Scientist: The target is centromere protein V from Thoracicalcarea: MRLRIVLRLDAEGKRKHKGGCDCGQVRYEVIAPTQVTAIECSCESCSKRQARYFPVPADQFRLVQGHGHLSTFGAGTARHSFCSTCGVQSFFIPAGGDNDVVGVMPHCLDPGTMKKVKTERRDASKSPPPSRAR

The starting design is an antibody Fv: VH: EVKLHQSGAELVNPGASVKISCKAPGYIPSSSNFEWVKQRPGHGLEWIGEIFTRYGKKNYNEKFKDKATFTADTSSNTAYMQLSSLTSDDSAVYYCAKYARDYWGQGTTVTVSS VL: DIELTQSPSSMYASLGERVTITCKASQDIWEFINWFQQKPGKSPKTLIYHTDLLDDGVPSRFSGSGSGQDYSLIISSLEFEDMGIYYCLQNYNVPYTFGGGTKLELK

Computed backbone of the complex, before any changes:
């Protein structure tokens, strides 16, 4: 059992992180490193949400529960999702992508797997970098 | 191997009520749900519903909304299901599960006598 | 309610055989399908969630596939300990619903 868990870390040092909303209805899994750089955009919209996220390729993110409990809306090219019960935005689709990137809120991850989150503040005139991973 | 602990078997009269408990170890996330599943002999599995202990959100299968009542005690990481107005159709093994069914209880057998 | 039609209801298979169990949903469930194994006298055990994600501790001979309304559980090479009853479950919409089960027995 433990040996298999260790072997599930891929060659890029990534591991499975679990996360979701506050009430538990929305659950997802993401494959990502144990140290990530989160983006904090200064634009008015991101500031009002206090959005701080790290990008993940869409094929490394899986919504596993709570599809029917999300409230969603578009803002420009971004698509936002919130738990309809507790209001938490635990992930979203950032602007400038074509659905190949998911923005993950590191404060919504379950404890124990993410080791370090660095914050990179982003000028409102810049877009978040697109994902390279498939 | 990791298991939820359910209360013991119940032998009860028709028309009575029973309350089944399901306790999770503290290392299982408290923000997840507890789900309840019914299994009668010769019948498969039936989803009764779920409780999300934070904020007390409950989702019942409509078939069981007048039969089952969910409660929880978050300080002890324990969920409860009360079954009311028992009939022979309620004789079954009842399972709890947690964290998107990653963890299952051992089952609680309820037998409704005549 | 979303109905899951599981096939076959029972089957016999030999050790080392590839086994396929299917689950057909009455509507698109967007890959929100889960698979469980239940041995006699035991509680169900999660094998696969969200179509093809293998639960921790489950042998790699188990896999899942599918999309839309059609989903499968595959055992690539049957082992003695794989005998039991298998259930699919959709968690796309409440109420969540199980398939009728597949009893798998050694030939």
């Amino acid at each position: 059992m433990r040996l298999r868990i260790v072997l599930r870390l891929d060659a890029e040092g990534k591991r499975k992180h679990k996360g979701g909303c506050d009430c538990g209805q929305v659950r997802y899994e993401v494959i990502a490193p144990t140290q990530v750089t989160a983006i904090e955009c200064s634009c008015e919209s991101c500031s009002k949400r206090q959005a701080r996220y790290f990008p993940v390729p869409a094929d490394q993110f899986r919504l596993v529960q709570g599809h029917g409990h999300l409230s969603t809306f578009g803002a420009g090219t971004a698509r936002h999702s919130f738990c309809s019960t507790c209001g938490v935005q635990s992930f979203f689709i950032p602007a400038g992508g074509d659905n190949d990137v998911v923005g993950v809120m590191p404060h919504c991850l379950d404890p124990g797997t993410m080791k370090k989150v660095k914050t990179e503040r982003r000028d409102a005139s810049k877009s978040p970098p697109p994902s390279r991973a498939r | 191997e990791v298991k939820l602990h359910q209360s013991g078997a119940e032998l009860v009269n028709p028309g009575a009520s029973v309350k089944i408990s399901c306790k999770a170890p503290g290392y299982i996330p408290s923000s997840s749900n507890f789900e309840w599943v019914k299994q009668r002999p010769g019948h498969g599995l039936e989803w009764i519903g779920e409780i999300f202990t934070r904020y007390g959100k409950k989702n019942y299968n409509e078939k069981f909304k007048d039969k089952a009542t969910f409660t929880a005690d978050t300080s002890s990481n324990t969920a409860y299901m009360q079954l009311s107005s028992l009939t022979s159709d309620d004789s079954a093994v009842y399972y709890c599960a947690k964290y998107a069914r990653d963890y299952w209880g051992q089952g609680t057998t309820v037998t409704v006598s005549s | 309610d979303i109905e899951l039609t599981q096939s076959p209801s029972s089957m016999y298979a030999s050790l080392g055989e590839r086994v396929t169990i299917t689950c057909k949903a009455s509507q698109d469930i967007w890959e929100f399908i889960n698979w469980f194994q239940q041995k006699p006298g035991k509680s169900p055990k999660t094998l696969i969630y969200h179509t093809d994600l293998l639960d921790d501790g489950v042998p790699s001979r188990f896999s899942g596939s599918g999309s839309g309304q059609d989903y499968s559980l595959i055992i690539s090479s049957l082992e003695f300990e794989d005998m039991g009853i298998y259930y699919c479950l959709q968690n796309y919409n409440v109420p969540y619903t199980f398939g009728g089960g597949t009893k798998l027995e050694l030939k």

How does it sit?

Colleague: All structures and binding effects here are computed predictions, not measurements. Numbering runs sequentially along each chain. VH uses CDR-H2 to cover the target's Asp22–Gln25 loop and nearby Thr85 and Cys86. VL lies along the target's Arg62–His67 stretch, with a framework tyrosine reaching Lys16 and Glu29.

Scientist: What does VH Tyr55Arg with VH Asn59Gly do?

Colleague: That mutant ranks lower. Tyr55 in CDR-H2 hydrogen-bonds to the target's Asp22 and rests against Asp22, Cys23 and Cys86. Arginine makes no lasting contact despite the nearby acid, and glycine gives up a faint one. Losing the ring is the likelier cost.

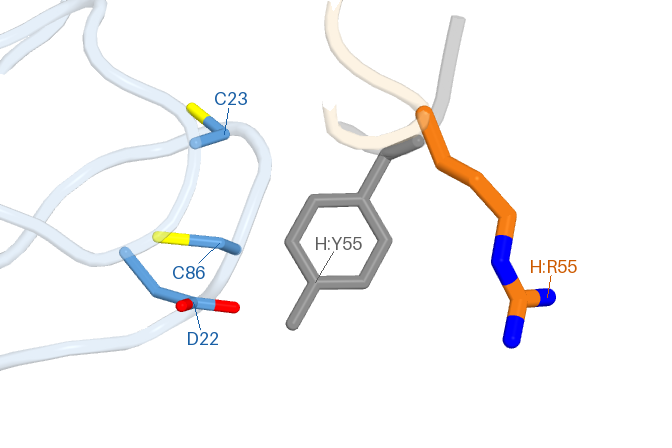
VH Tyr55Arg near target Asp22, Cys23 and Cys86, with the old side chain gray, the new orange and target residues blue. The close-ups each come from a single predicted structure, whose polar contacts are dashed; a bond that most other predictions lack is treated as absent in the text.

Scientist: And VH Phe52Gln with VL Asn91Gln?

Colleague: The calculation disfavors it. VH Gln52 gains a hydrogen bond to the target's Cys23 backbone but leaves Gly24, which the phenyl ring covers. In CDR-L3, Gln91 loses asparagine's bond to the target's Val64 backbone, perhaps because it is too long.

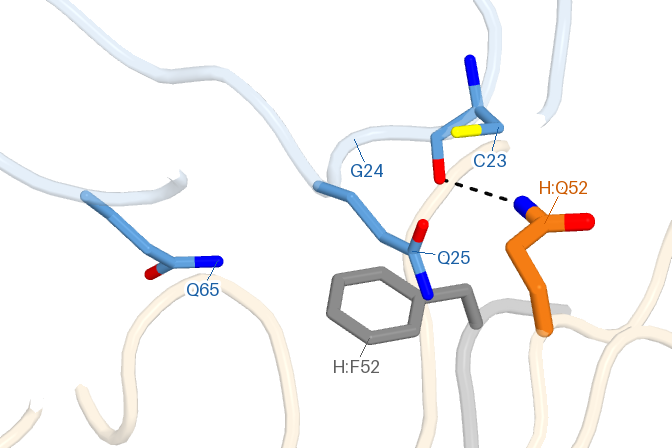
VH Phe52Gln with target Cys23, Gly24, Gln25 and Gln65.

Scientist: What about VL His50Tyr and VL Asp55Leu?

Colleague: The modelled interface deteriorates sharply, and no reliable placement emerges. His50 in CDR-L2 hydrogen-bonds to the target's Arg62 and Leu63 backbone, while Asp55 has no stable contact. I suspect the larger tyrosine cannot reproduce those bonds.

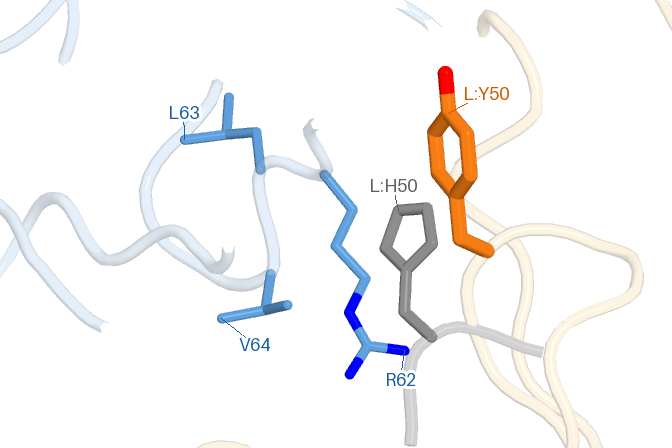
VL His50Tyr beside target Arg62, Leu63 and Val64.

Scientist: How about VL Tyr49Met with VL Asp56Gln?

Colleague: They are predicted to impair binding. Framework Tyr49 hydrogen-bonds to the target's Lys16 and Glu29 and leans on Val64. Methionine, lacking a hydroxyl, merely grazes Glu29, and Gln56's brush with Lys16 seems poor compensation.

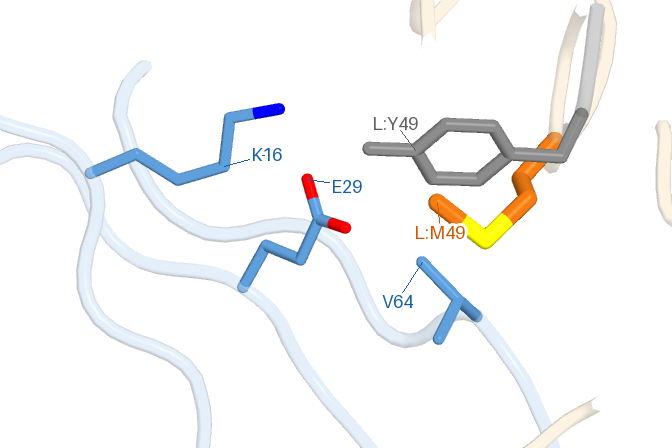
VL Tyr49Met with target Lys16, Glu29 and Val64.

Scientist: Suppose we combine VH Asn33Phe, Arg54His and Tyr99Ile?

Colleague: That ranks far lower, with no dependable pose. Mostly neutral histidine is a poor substitute in Arg54's salt bridge to the target's Asp22, isoleucine cannot make Tyr99's hydrogen bond to target Asp110, and phenylalanine adds bulk near target Gln65. Any could be responsible.

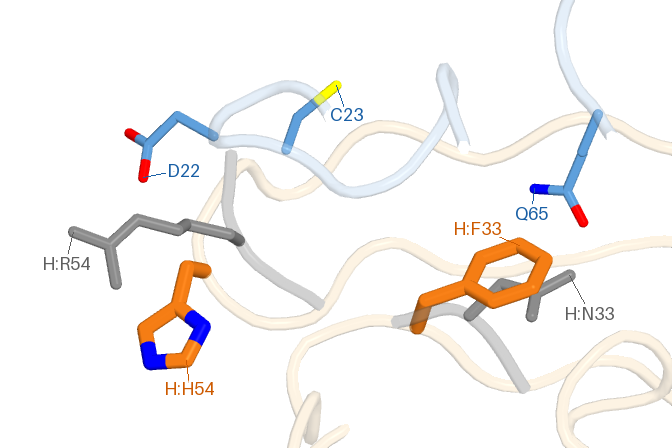
VH Asn33Phe and Arg54His overlaid on the earlier pose, with target Asp22, Cys23 and Gln65.

Scientist: And VH Asn59Asp and Tyr99Lys, plus VL Phe32Arg and Asp56Ile?

Colleague: The set is expected to hurt. In CDR-L1, Phe32 covers the target's Leu63, Val64 and His67, whereas arginine holds only Leu63. VH Lys99 forms a salt bridge with target Asp110, but the pose shifts and VH Arg54 stops nestling against Asp22. The other changes make little or no contact.

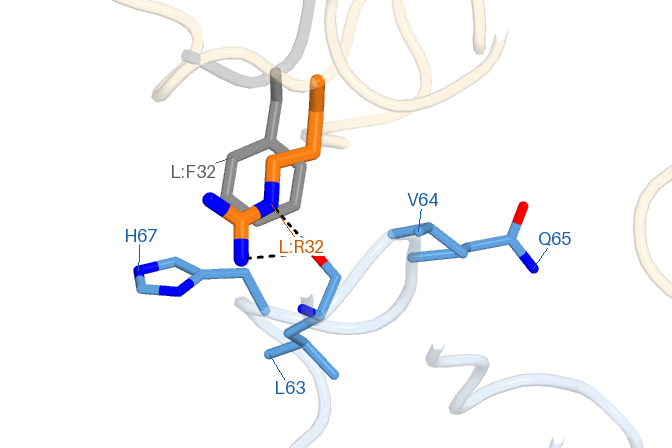
VL Phe32Arg near target Leu63, Val64, Gln65 and His67.

Scientist: What of VH Tyr99Lys with VL Phe32Met and Val94Asp?

Colleague: The modelled interface improves, making this the current lead. VL Met32 fits against the target's Val64, Gln65 and His67, and VL Asp94 hydrogen-bonds to His69, which valine only skims. VH Asn59 also bonds to His69, and VL Tyr92 to His67 and Gly68. VH Lys99 sits near the target's like-charged Lys18, so the gain probably comes from VL.

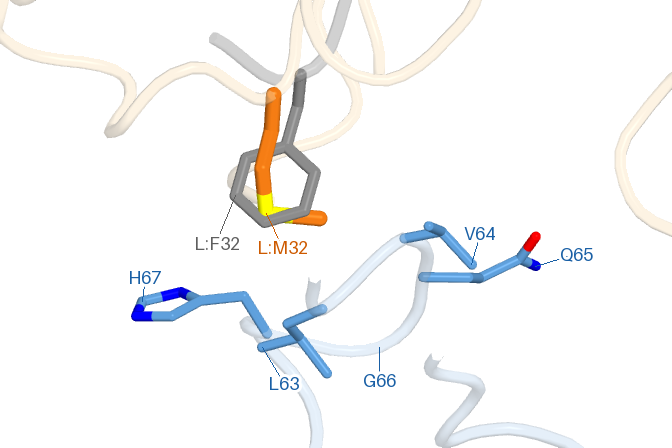
VL Phe32Met along target Leu63 through His67.

Scientist: What happens with VH Arg54Tyr and VL Tyr92Phe, Asn93Tyr and Asp94Asn?

Colleague: It is strongly disfavored by the calculation. VH Tyr54 forfeits the salt bridge to the target's Asp22. The pose moves, and CDR-L3 loses its hydrogen bonds to the target's His67, Gly68 and His69. Weakening both ends of the site together may explain the large drop.

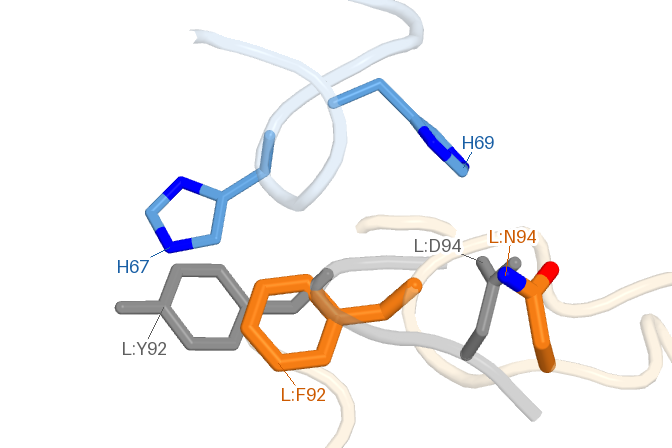
VL Tyr92Phe and Asp94Asn with target His67 and His69.

Scientist: And VH Arg54Lys with VL Trp30Asn?

Colleague: This pair is predicted to improve binding and becomes the current lead. Lysine keeps the salt bridge to the target's Asp22, though not the contact with Cys23. Neither residue at VL 30 holds the target, so the contacts leave the gain unexplained.

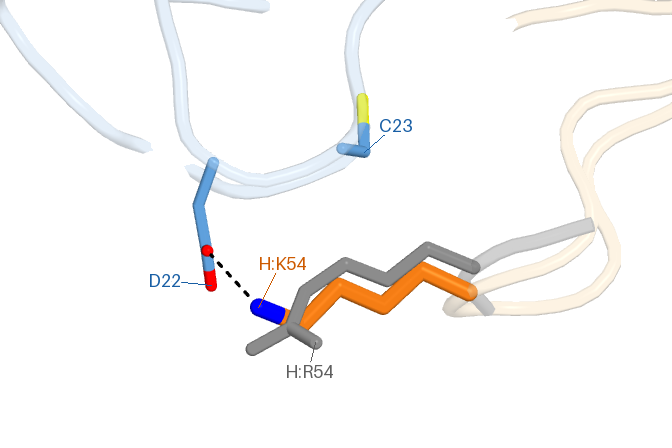
VH Arg54Lys beside target Asp22 and Cys23.

Scientist: What about VH Phe52Trp and Lys57Arg, with VL Leu53Lys?

Colleague: They are expected to hurt badly, and no convincing pose is found. The larger VH side chains may crowd the target's Gly24, Gln25 and Thr85. VL Leu53 rests on the target's Arg62, where lysine would bring like charges together.

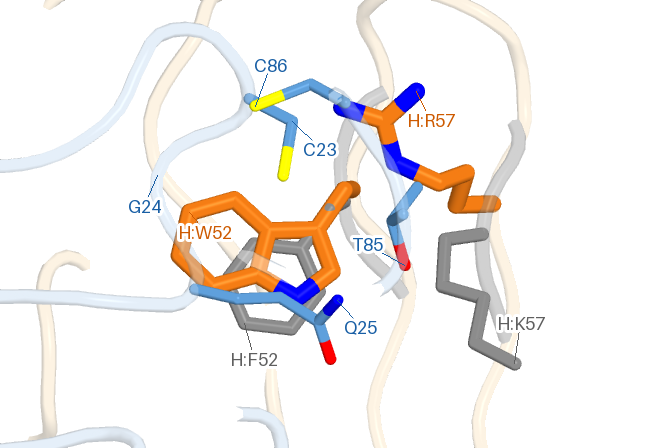
VH Phe52Trp and Lys57Arg overlaid on the earlier pose, with target Cys23, Gly24, Gln25, Thr85 and Cys86.

Scientist: How do VH Ser32Asn, Lys99Tyr and Ala100Leu fare with VL Thr51Ala?

Colleague: The mutant ranks higher and takes over as the current lead. VH Asn32 in CDR-H1 reaches the target's Cys23 backbone, which serine does not. Replacing an idle lysine, Tyr99 in CDR-H3 hydrogen-bonds to the target's Gly24 backbone and lies against Arg27 and Gln65. VH Arg101 gains a salt bridge to Glu29, though it nears Lys18. VH Leu100 and VL Ala51 make no lasting contact, and no change can be credited alone.

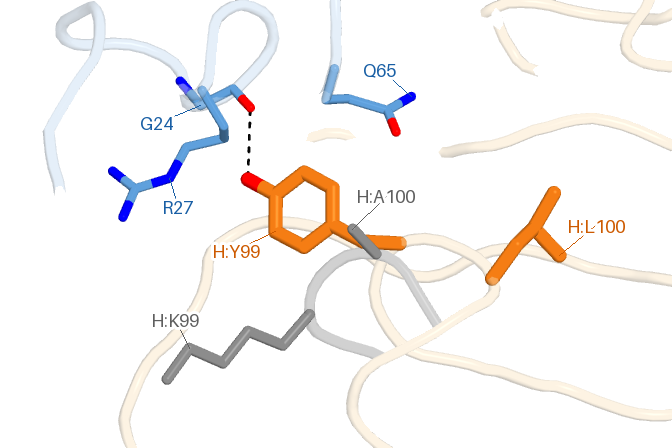
VH Lys99Tyr and Ala100Leu, with the old binder overlaid on the new pose, near target Gly24, Arg27 and Gln65.

Scientist: And VH Phe52Met with VL His50Phe?

Colleague: The modelled interface deteriorates. VH Met52 keeps the contacts with the target's Gly24 and Gln25. VL Phe50 still fits but cannot hydrogen-bond to the target's Arg62 or Leu63, and VL Asp52 loses its salt bridge to Arg62. That again points to histidine's polar ring.

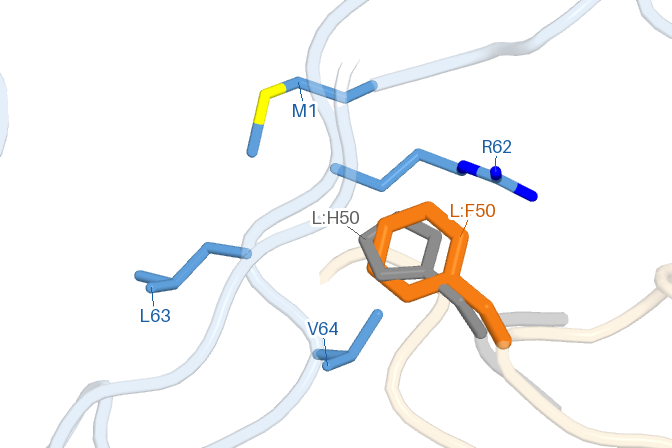
VL His50Phe with target Met1, Arg62, Leu63 and Val64.

Scientist: What does VH Asn32Tyr with VL Asn93His give?

Colleague: It ranks about level, so the current lead stays. VH Tyr32 drops the bond to the target's Cys23, while VL His93 trades a hydrogen bond to His67 for packing against His67 and Gly68. Those bonds look replaceable.

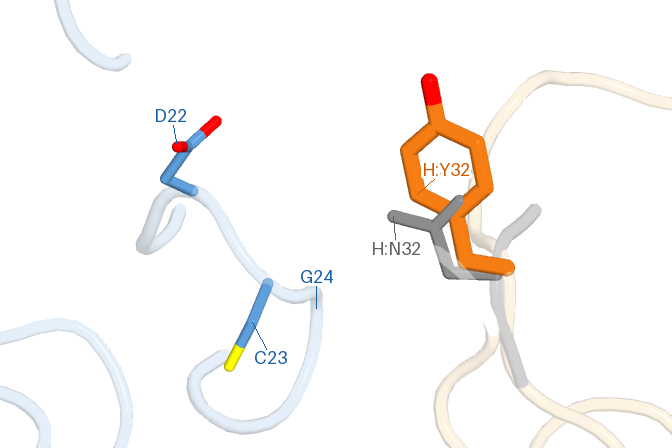
VH Asn32Tyr near target Asp22, Cys23 and Gly24.

Scientist: And VH Tyr55Phe with VL Tyr96Phe?

Colleague: Predicted binding is essentially unchanged, and neither is kept. The hydrogen bonds to the target's Asp22 and Gln65 go, but both rings stay in contact, and VH Glu35 picks up Gln65. At VH 55, the ring apparently matters more than the hydroxyl.

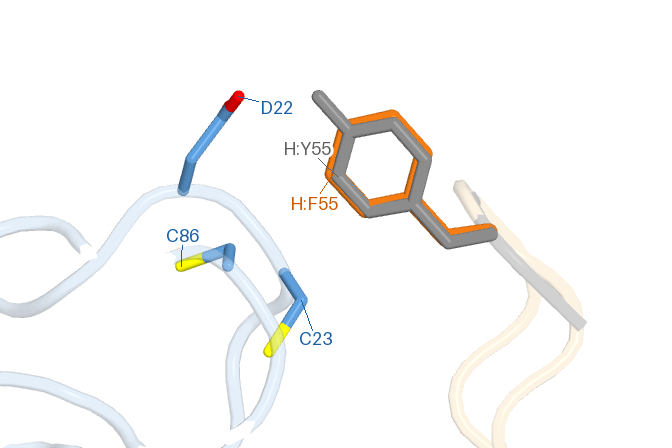
VH Tyr55Phe with target Asp22, Cys23 and Cys86.

Scientist: Which design comes out best?

Colleague: The current lead, which ranks far above the start and has a confidently predicted interface. It carries VH Ser32Asn, Arg54Lys and Ala100Leu, and VL Trp30Asn, Phe32Met, Thr51Ala and Val94Asp, with VH 99 back to tyrosine: VH: EVKLHQSGAELVNPGASVKISCKAPGYIPSSNNFEWVKQRPGHGLEWIGEIFTKYGKKNYNEKFKDKATFTADTSSNTAYMQLSSLTSDDSAVYYCAKYLRDYWGQGTTVTVSS VL: DIELTQSPSSMYASLGERVTITCKASQDINEMINWFQQKPGKSPKTLIYHADLLDDGVPSRFSGSGSGQDYSLIISSLEFEDMGIYYCLQNYNDPYTFGGGTKLELK

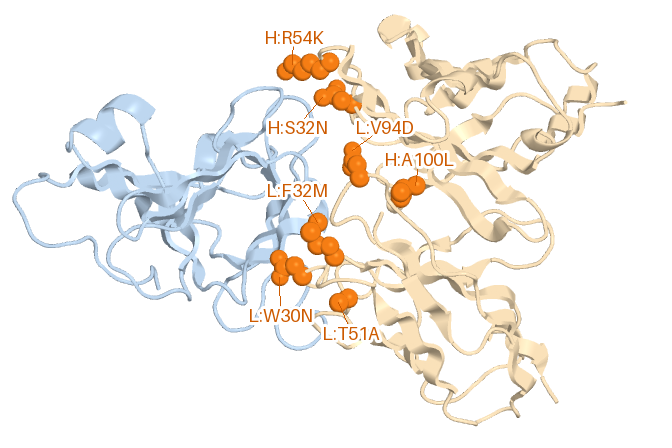
The final complex, with the target pale blue, the binder pale orange and side chains differing from the start as orange spheres.

Scientist: So what does this target want?

Colleague: Around its Asp22–Gln25 loop, the predictions favor phenylalanine at VH 52, a positive charge at VH 54, an aromatic ring at VH 55 and tyrosine at VH 99. Its Lys16 and Glu29 suit VL Tyr49. Along Arg62–His69, they favor VL His50, Asp52 and Leu53 around the arginine, nonpolar Met32, short polar Asn91, Tyr92 against His67, and Asp94 for His69.

Since the changes come in groups, individual roles are inferred. The predictions argue against extra bulk at VH 52, uncharged residues at VH 54, arginine at VH 55 or VL 32, tyrosine or phenylalanine at VL 50, and positive charge facing the target's Arg62.